Edits to a minibinder against a bacterial OsmC family peroxiredoxin

The starting design is a 67-residue minibinder that lays its third strand alongside a strand of its target, a bacterial OsmC family peroxiredoxin, and rests its helix on the adjoining surface. All structures and binding effects described here, however plausible, are computed and have not been measured.

Target sequence: MEDPVSQDKIETIRSSSSGVLGRARNTARGVTVAFDSSSRPQADALTNSEAFLAAVSSCGVTLIEMHAKDTGVPLAGMDVTIEGTRTAAEPNRFARVSMTFELAGVSQTQAESLIETYRQR

Starting design: NRRETRKVFRLPGGIVAVLTIVSEDGIVRITPDMRYATPDDADLEVDDDEAARRFLRWLARRLFGPP

The two are predicted to dock like this:
Amino acid sequence: MEDPVSQDKIETIRSSSSGVLGRARNTARGVTVAFDSSSRPQADALTNSEAFLAAVSSCGVTLIEMHAKDTGVPLAGMDVTIEGTRTAAEPNRFARVSMTFELAGVSQTQAESLIETYRQR
Amino acid sequence: NRRETRKVFRLPGGIVAVLTIVSEDGIVRITPDMRYATPDDADLEVDDDEAARRFLRWLARRLFGPP
């Protein structure tokens, strides 16, 4: 008898030159999105830093909503906002990060429990 | 009615975290605010809510990262 072992999950993304300095294309499974970290913000693309923060906040939304559904908590909606501050003196790391979870339709106790599950997942 | 809770923690890597929870009008807003400690934080009083501290430590690791 052979017990199935949990398979490693491999996720791959490939980033390539676009022909425009500061703008890279990022592809996974045929899905492509550009990030643009040129010296001027672009209306049609996130920067690399914004994409990094969005990965954190988007995981927050997904995991919390899935947990609310699985446990029957009546989450009506939620938002996550992250603000990272870098000083001119040390531009390659955050000096401060503020993150706000807004949860609608739940009690404070339910909200705290949902947020804790985000940590454990 | 508006309720507000504020808790303060020291985390590894020299990080100070303030957790603010506001409940008002059917919305709960939970705000970790994390920064590097300064010498002025030497006398900072910290809370002993270990579950909250574990959550904030985990979050800080993702957002600040080890060197």

Backbone hydrogen bonds pair binder G26, V28, I30, P32 and M34 with target G105, L103, F101, M99 and V97, respectively. Along this seam, binder R29 forms a salt bridge with target E102, and binder D33 forms one with target R96. From the binder's helix, F55, W58, L59, L63 and F64 cover a largely hydrophobic surface that includes target V56, V97, M99, F101, I115 and Y118. Each variant is made from the baseline, the best design so far, which is initially this one.

1. R35->N/L59->F/L63->R comes out far behind in the prediction. In the baseline, binder R35 lies against target R96, L59 against target M99, and L63 against target V56 and V97. The variant cannot be placed reliably. A charge among the valines could be costly, but the effects of the three edits cannot be separated.

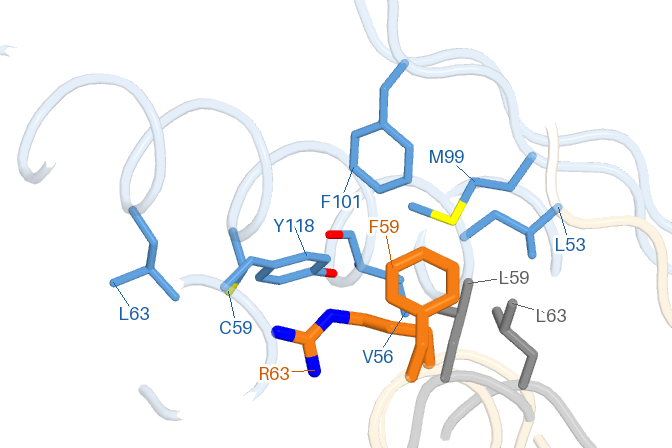
L63->R and L59->F are overlaid on the baseline pose near target V56, M99 and F101, with old side chains gray, new ones orange and target residues blue. Only one of the repeated predictions is pictured each time, with dashes for its possible hydrogen bonds; the text counts only contacts that most of the models share.

2. I21->H/T31->M/R35->D also falls far behind in the prediction. Binder I21 originally touches target Q108 and E112, T31 hydrogen-bonds to target T100, and R35 meets target R96. Methionine lacks threonine's hydroxyl and aspartate reverses arginine's charge, but with no dependable model of the complex, the cause remains open.

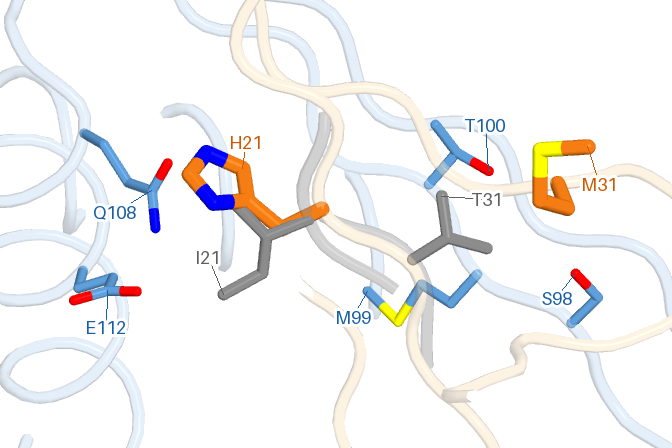
I21->H and T31->M are overlaid on the baseline pose beside target T100, Q108 and E112.

3. The prediction puts D33->E/Y36->F/L59->A far behind the baseline. The edits lengthen the side chain paired with target R96, remove the hydroxyl from a tyrosine that hydrogen-bonds to target R93, and shorten the leucine on target M99. No reliable arrangement emerges, and this variant alone cannot show which change matters.

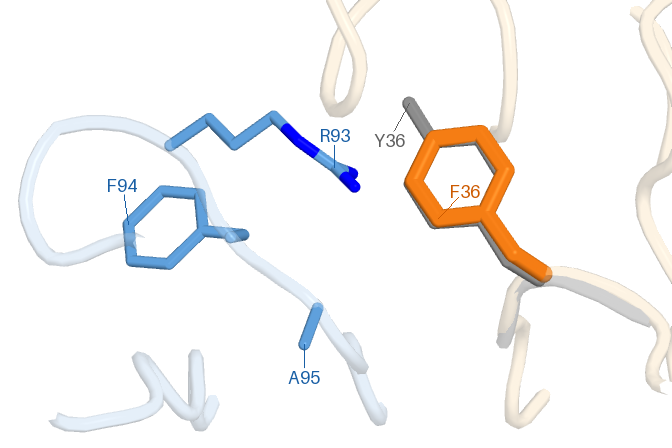
Y36->F is shown with target R93, F94 and A95.

4. L63->N comes out behind in the prediction. The leucine reaches both V56 and V97 of the target, whereas asparagine retains only V97, although binder D33 gains contact with target S98. A polar amide is probably a poor substitute for hydrocarbon between two valines.

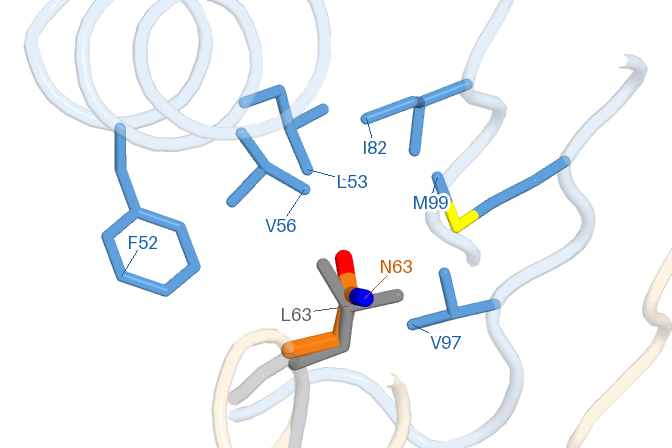
L63->N is shown among target residues including V56, V97 and M99.

5. L63->E likewise ends up behind in the prediction. Its placement is uncertain, so the glutamate's contacts are unknown. Together with the asparagine result, this suggests that the patch around target V56 and V97 prefers a nonpolar partner, since it offers little to replace the water that a polar group must shed.

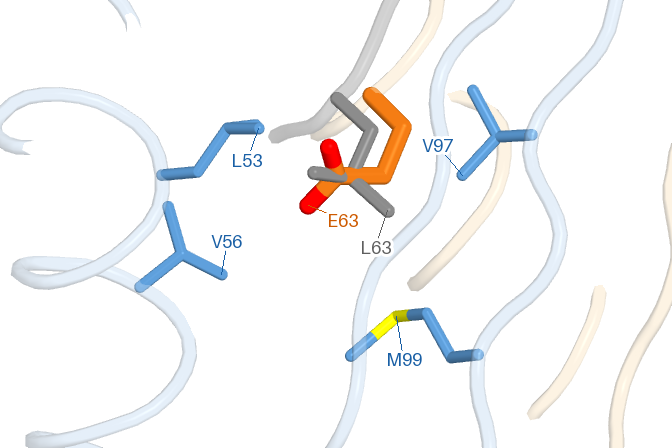
L63->E appears beside target L53, V56, V97 and M99.

6. On its own, L59->A comes out far behind in the prediction. Alanine lacks the branched side chain that lies on target M99, and the binder no longer settles into a trustworthy position. Lost hydrophobic filling is a likely reason, and this edit could be enough to account for variant 3.

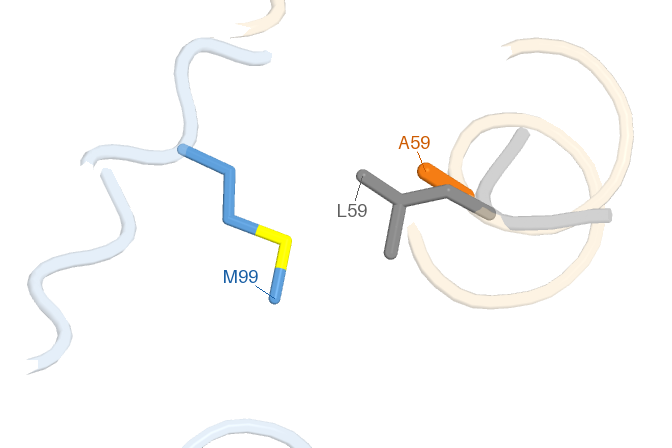
L59->A is shown next to target M99.

7. V28->F falls behind the baseline in the prediction. The valine pairs with the backbone of target L103 and fits against target Q108 and A111. A phenyl ring may be too bulky for that space, though the variant's pose is too uncertain to confirm crowding.

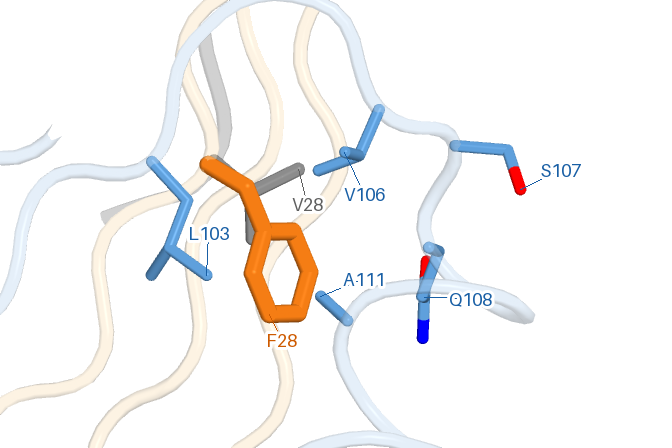
V28->F is drawn with target L103, Q108, A111 and their neighbors.

8. The prediction also places I30->F behind. The backbone bond to target F101 survives, while the side chain trades target A111 and E112 for F101 and I115. Binder I21 loses target E112, and binder D33 picks up target S98. The ring finds hydrophobic partners, but these apparently do not repay the rearrangement.

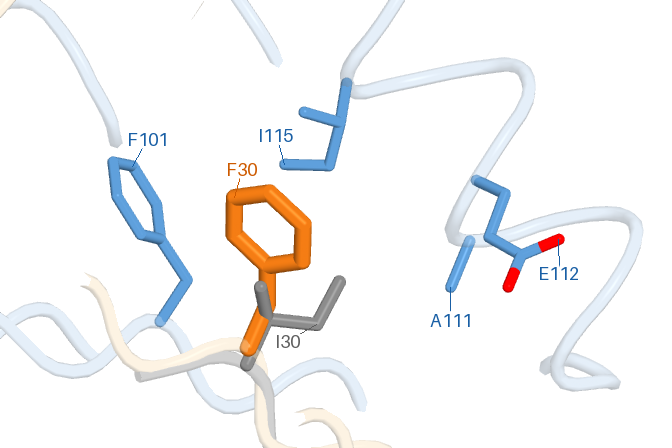
I30->F is shown with target F101, A111, E112 and I115.

9. N1->H/T31->L/W58->L comes out ahead in the prediction, and all three edits enter the baseline. Binder position 1 has no lasting target contact before or after. On the strand, L31 still touches target T100 without threonine's hydrogen bond, and on the helix, L58 keeps target Y118 but releases R119. Binder I30 shifts from target E112 to I115, binder L59 reaches target F101, binder D33 gains a hydrogen bond to target S98, and binder F55 loses target R119. Better seating on the hydrophobic surface may explain the gain, but no single edit can be credited.

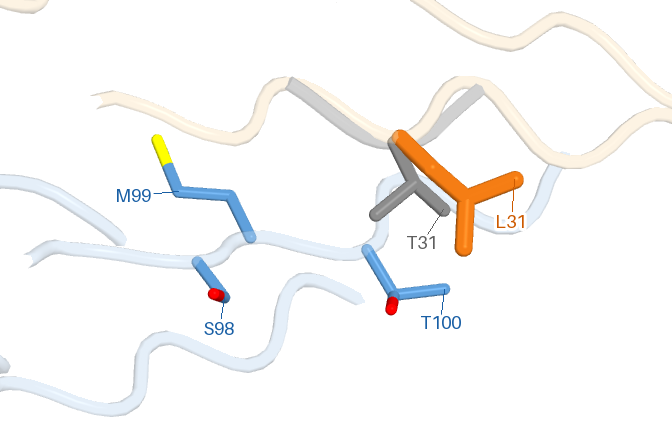
T31->L is shown opposite target S98, M99 and T100.

10. P66->V moves ahead in the prediction and is carried forward. Neither residue makes steady contact with the target from this terminal loop. Elsewhere, binder S23 gains target Q108, and binder R54 loses its packing against target R119. Removing proline's backbone constraint could act indirectly, but the contacts give no clear explanation.

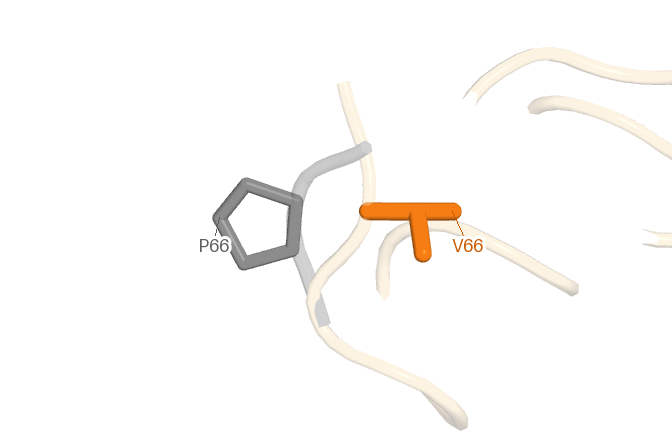
P66->V is shown with no target residue near enough to draw.

11. L44->I comes out far behind in the prediction. This loop leucine has no persistent target contact, yet its replacement leaves the complex without a reliable pose. The interface does not explain the result; isoleucine branches closer to the backbone and might disturb the binder's own fold.

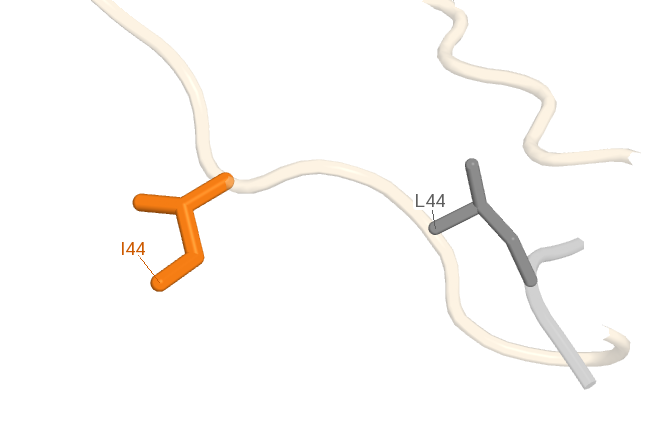
L44->I is overlaid on the baseline pose, with no target residue in drawing range.

12. With D33->W, the design falls behind in the prediction. Aspartate makes a salt bridge to target R96 and a hydrogen bond to target S98, while tryptophan merely rests against both. Binder S23 also loses target Q108, and binder R35 no longer holds its charge near target R96. This site appears to value polar pairing over added bulk.

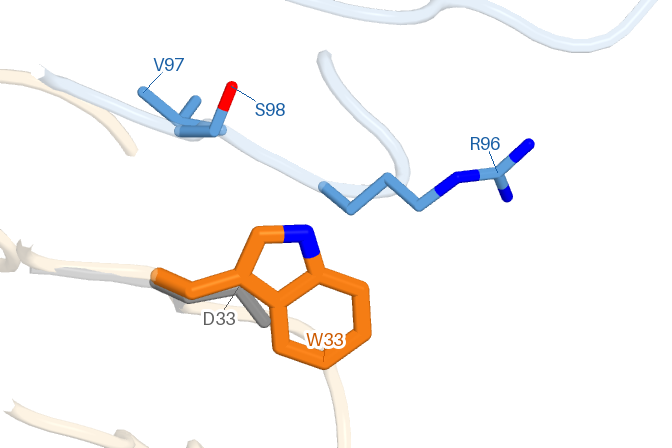
D33->W is shown alongside target R96, V97 and S98.

13. R35->M/R62->K/F64->M lands far behind in the prediction. In the baseline, binder R35 lies on target R96, R62 only grazes target F52, V56 and C59, and F64 covers target F94, R96 and V97. Losing either the strand arginine or the aromatic ring could matter, but the variant has no credible pose and isolates neither.

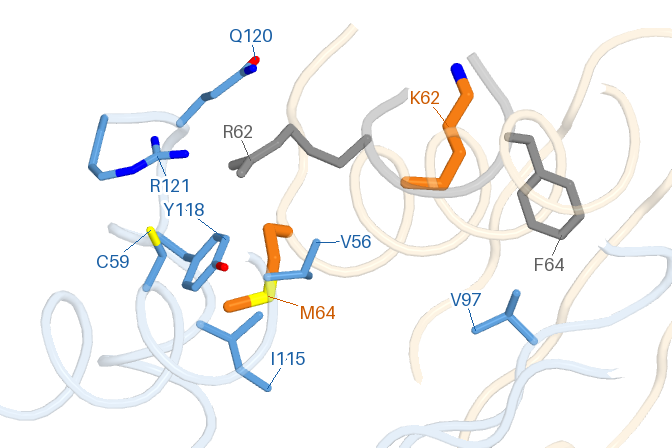
F64->M and R62->K are overlaid on the baseline pose near target V56, C59, V97 and Y118.

14. The prediction leaves R3->H/D33->S/F55->W behind the baseline. Binder position 3 only brushes target Q108 in either form, and S33 keeps the hydrogen bond to target S98 but gives up the salt bridge to R96. Binder W55 retains target F101, I115 and Y118 and adds R119, while binder L58 loses target Y118 and binder S23 loses target Q108. The missing charge and the larger ring are both plausible causes.

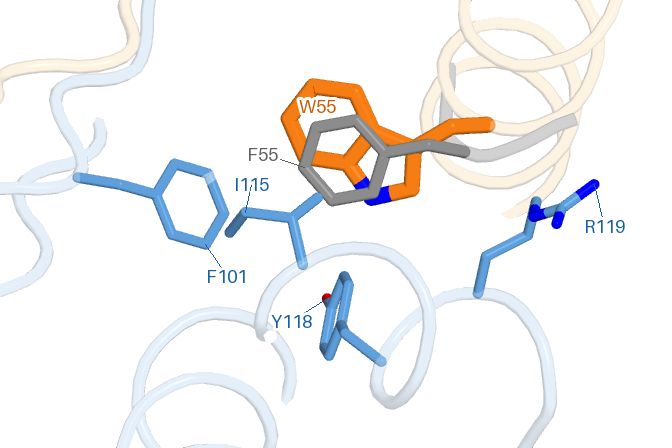
F55->W is shown among target F101, I115, Y118 and R119.

15. R62->K comes out about level in the prediction, and the baseline keeps its arginine. Lysine settles against target V56, where arginine only skims target F52, V56 and C59. This tolerance in the helix points toward the other two edits as the source of the loss in variant 13.

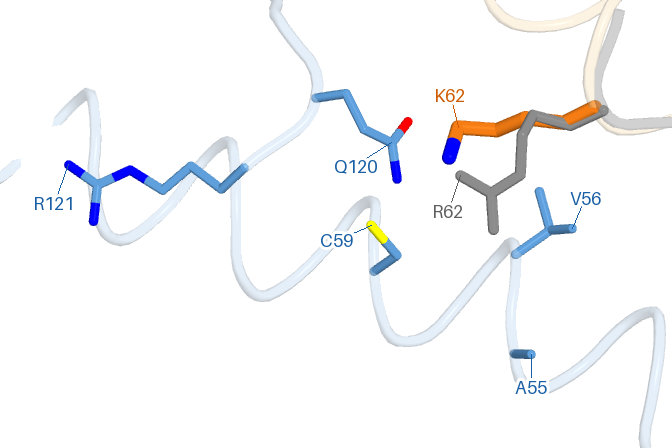
R62->K appears near target A55, V56 and C59.

16. R35->E finishes far behind in the prediction. The binder's arginine lies against target R96 despite their shared positive charge, so glutamate might seem a natural partner, yet the variant cannot be positioned with confidence. Every replacement tried here accompanies a large loss, although only this one is isolated. Arginine's long side chain, or a role within the binder, may outweigh the repulsion.

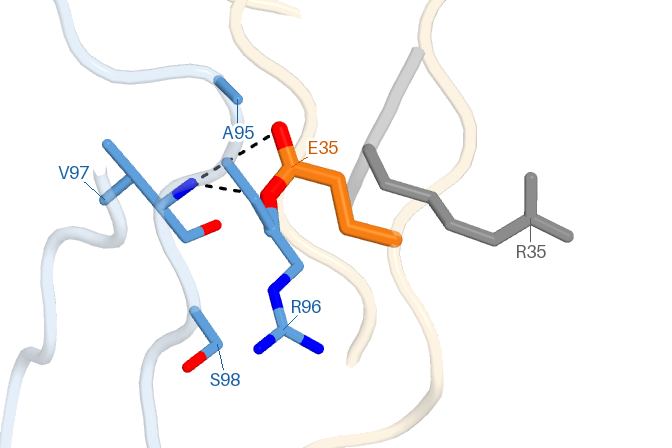
R35->E is shown with target A95, R96, V97 and S98.

17. I30->Y comes out ahead in the prediction and joins the baseline. Tyrosine keeps the backbone bond to target F101 and the contact with I115, but leaves A111. Binder L63 gains target M99, while binder I21 loses target Q108 and E112. The contrast with phenylalanine in variant 8 could reflect the hydroxyl or the changed baseline. The contacts do not decide this, as the hydroxyl shows no hydrogen bond to the target.

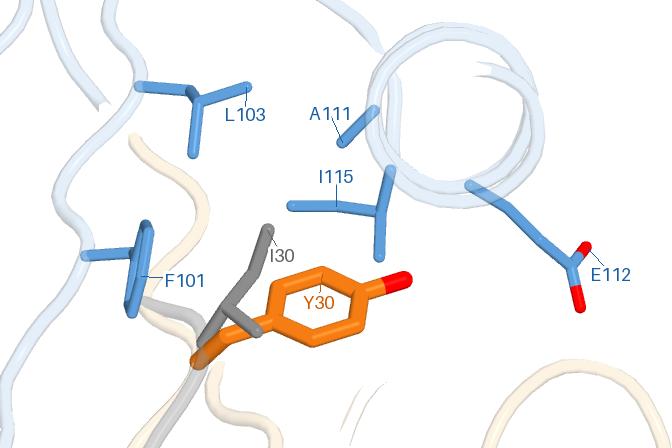
I30->Y is drawn among target F101, L103, A111, E112 and I115.

18. Y30->I/L31->T/R54->S drops far behind in the prediction. The two reversions restore contact with target A111 and the hydrogen bond to target T100, and binder I21 regains target Q108 and E112. Binder R54 in this baseline forms a salt bridge with target E116 and lies against R119, whereas serine only grazes R119. Binder D33, L59 and L63 also lose their links to target S98, F101 and M99, respectively. The loss probably combines undone gains with the missing salt bridge, in unknown proportions.

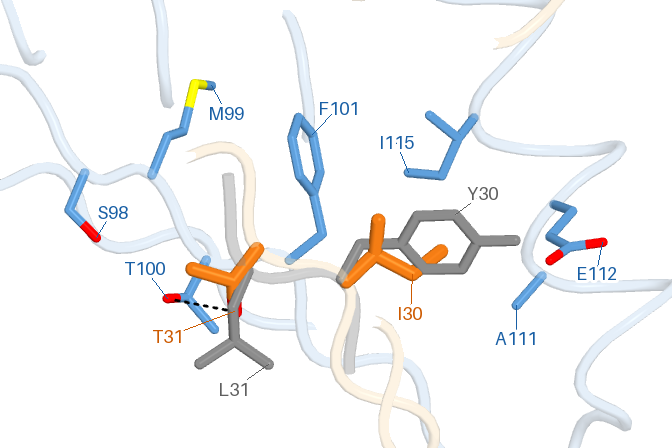
Y30->I and L31->T are shown with target T100, F101, A111 and I115.

The best design overall is variant 17, which carries N1->H/I30->Y/T31->L/W58->L/P66->V. It comes out far ahead of the start in the prediction, with a confidently modelled interface.

Final design: HRRETRKVFRLPGGIVAVLTIVSEDGIVRYLPDMRYATPDDADLEVDDDEAARRFLRLLARRLFGVP

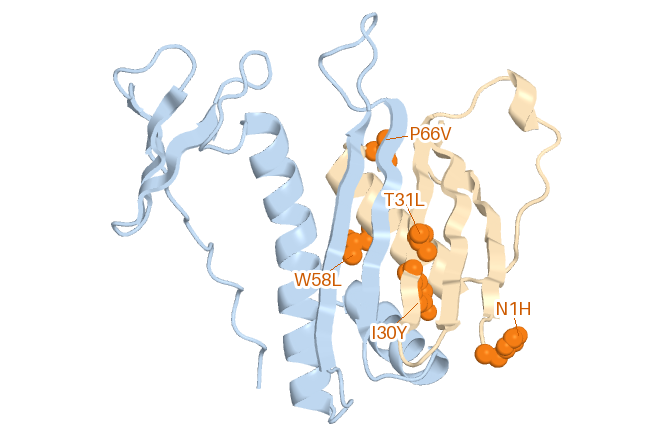
The whole final complex is shown with the target pale blue, the binder pale orange and the side chains that differ from the start as orange spheres.

Against this target, the predictions favor a binder strand that pairs with the backbone from target V97 to G105. Along that strand they favor compact valine at 28, tyrosine at 30 against target I115, aspartate at 33 to engage target R96 and S98, and arginine at 35 despite the neighboring like charge. Leucines at binder 31 and 58 are supported only as part of a combined change, and valine at 66 helps without touching the target.

On the binder's helix, the modelled interface rests on hydrophobic F55, L58, L59, L63 and F64, with the clearest evidence for L59 over target M99 and F101 and for L63 against target V56 and V97. Binder position 62 accepts either arginine or lysine. The predictions disfavor shrinking binder L59 to alanine, making L63 polar, placing a large ring at 28 or 33, and reversing the charge at 35. They also favor keeping binder L44, where even a conservative edit away from the interface is costly.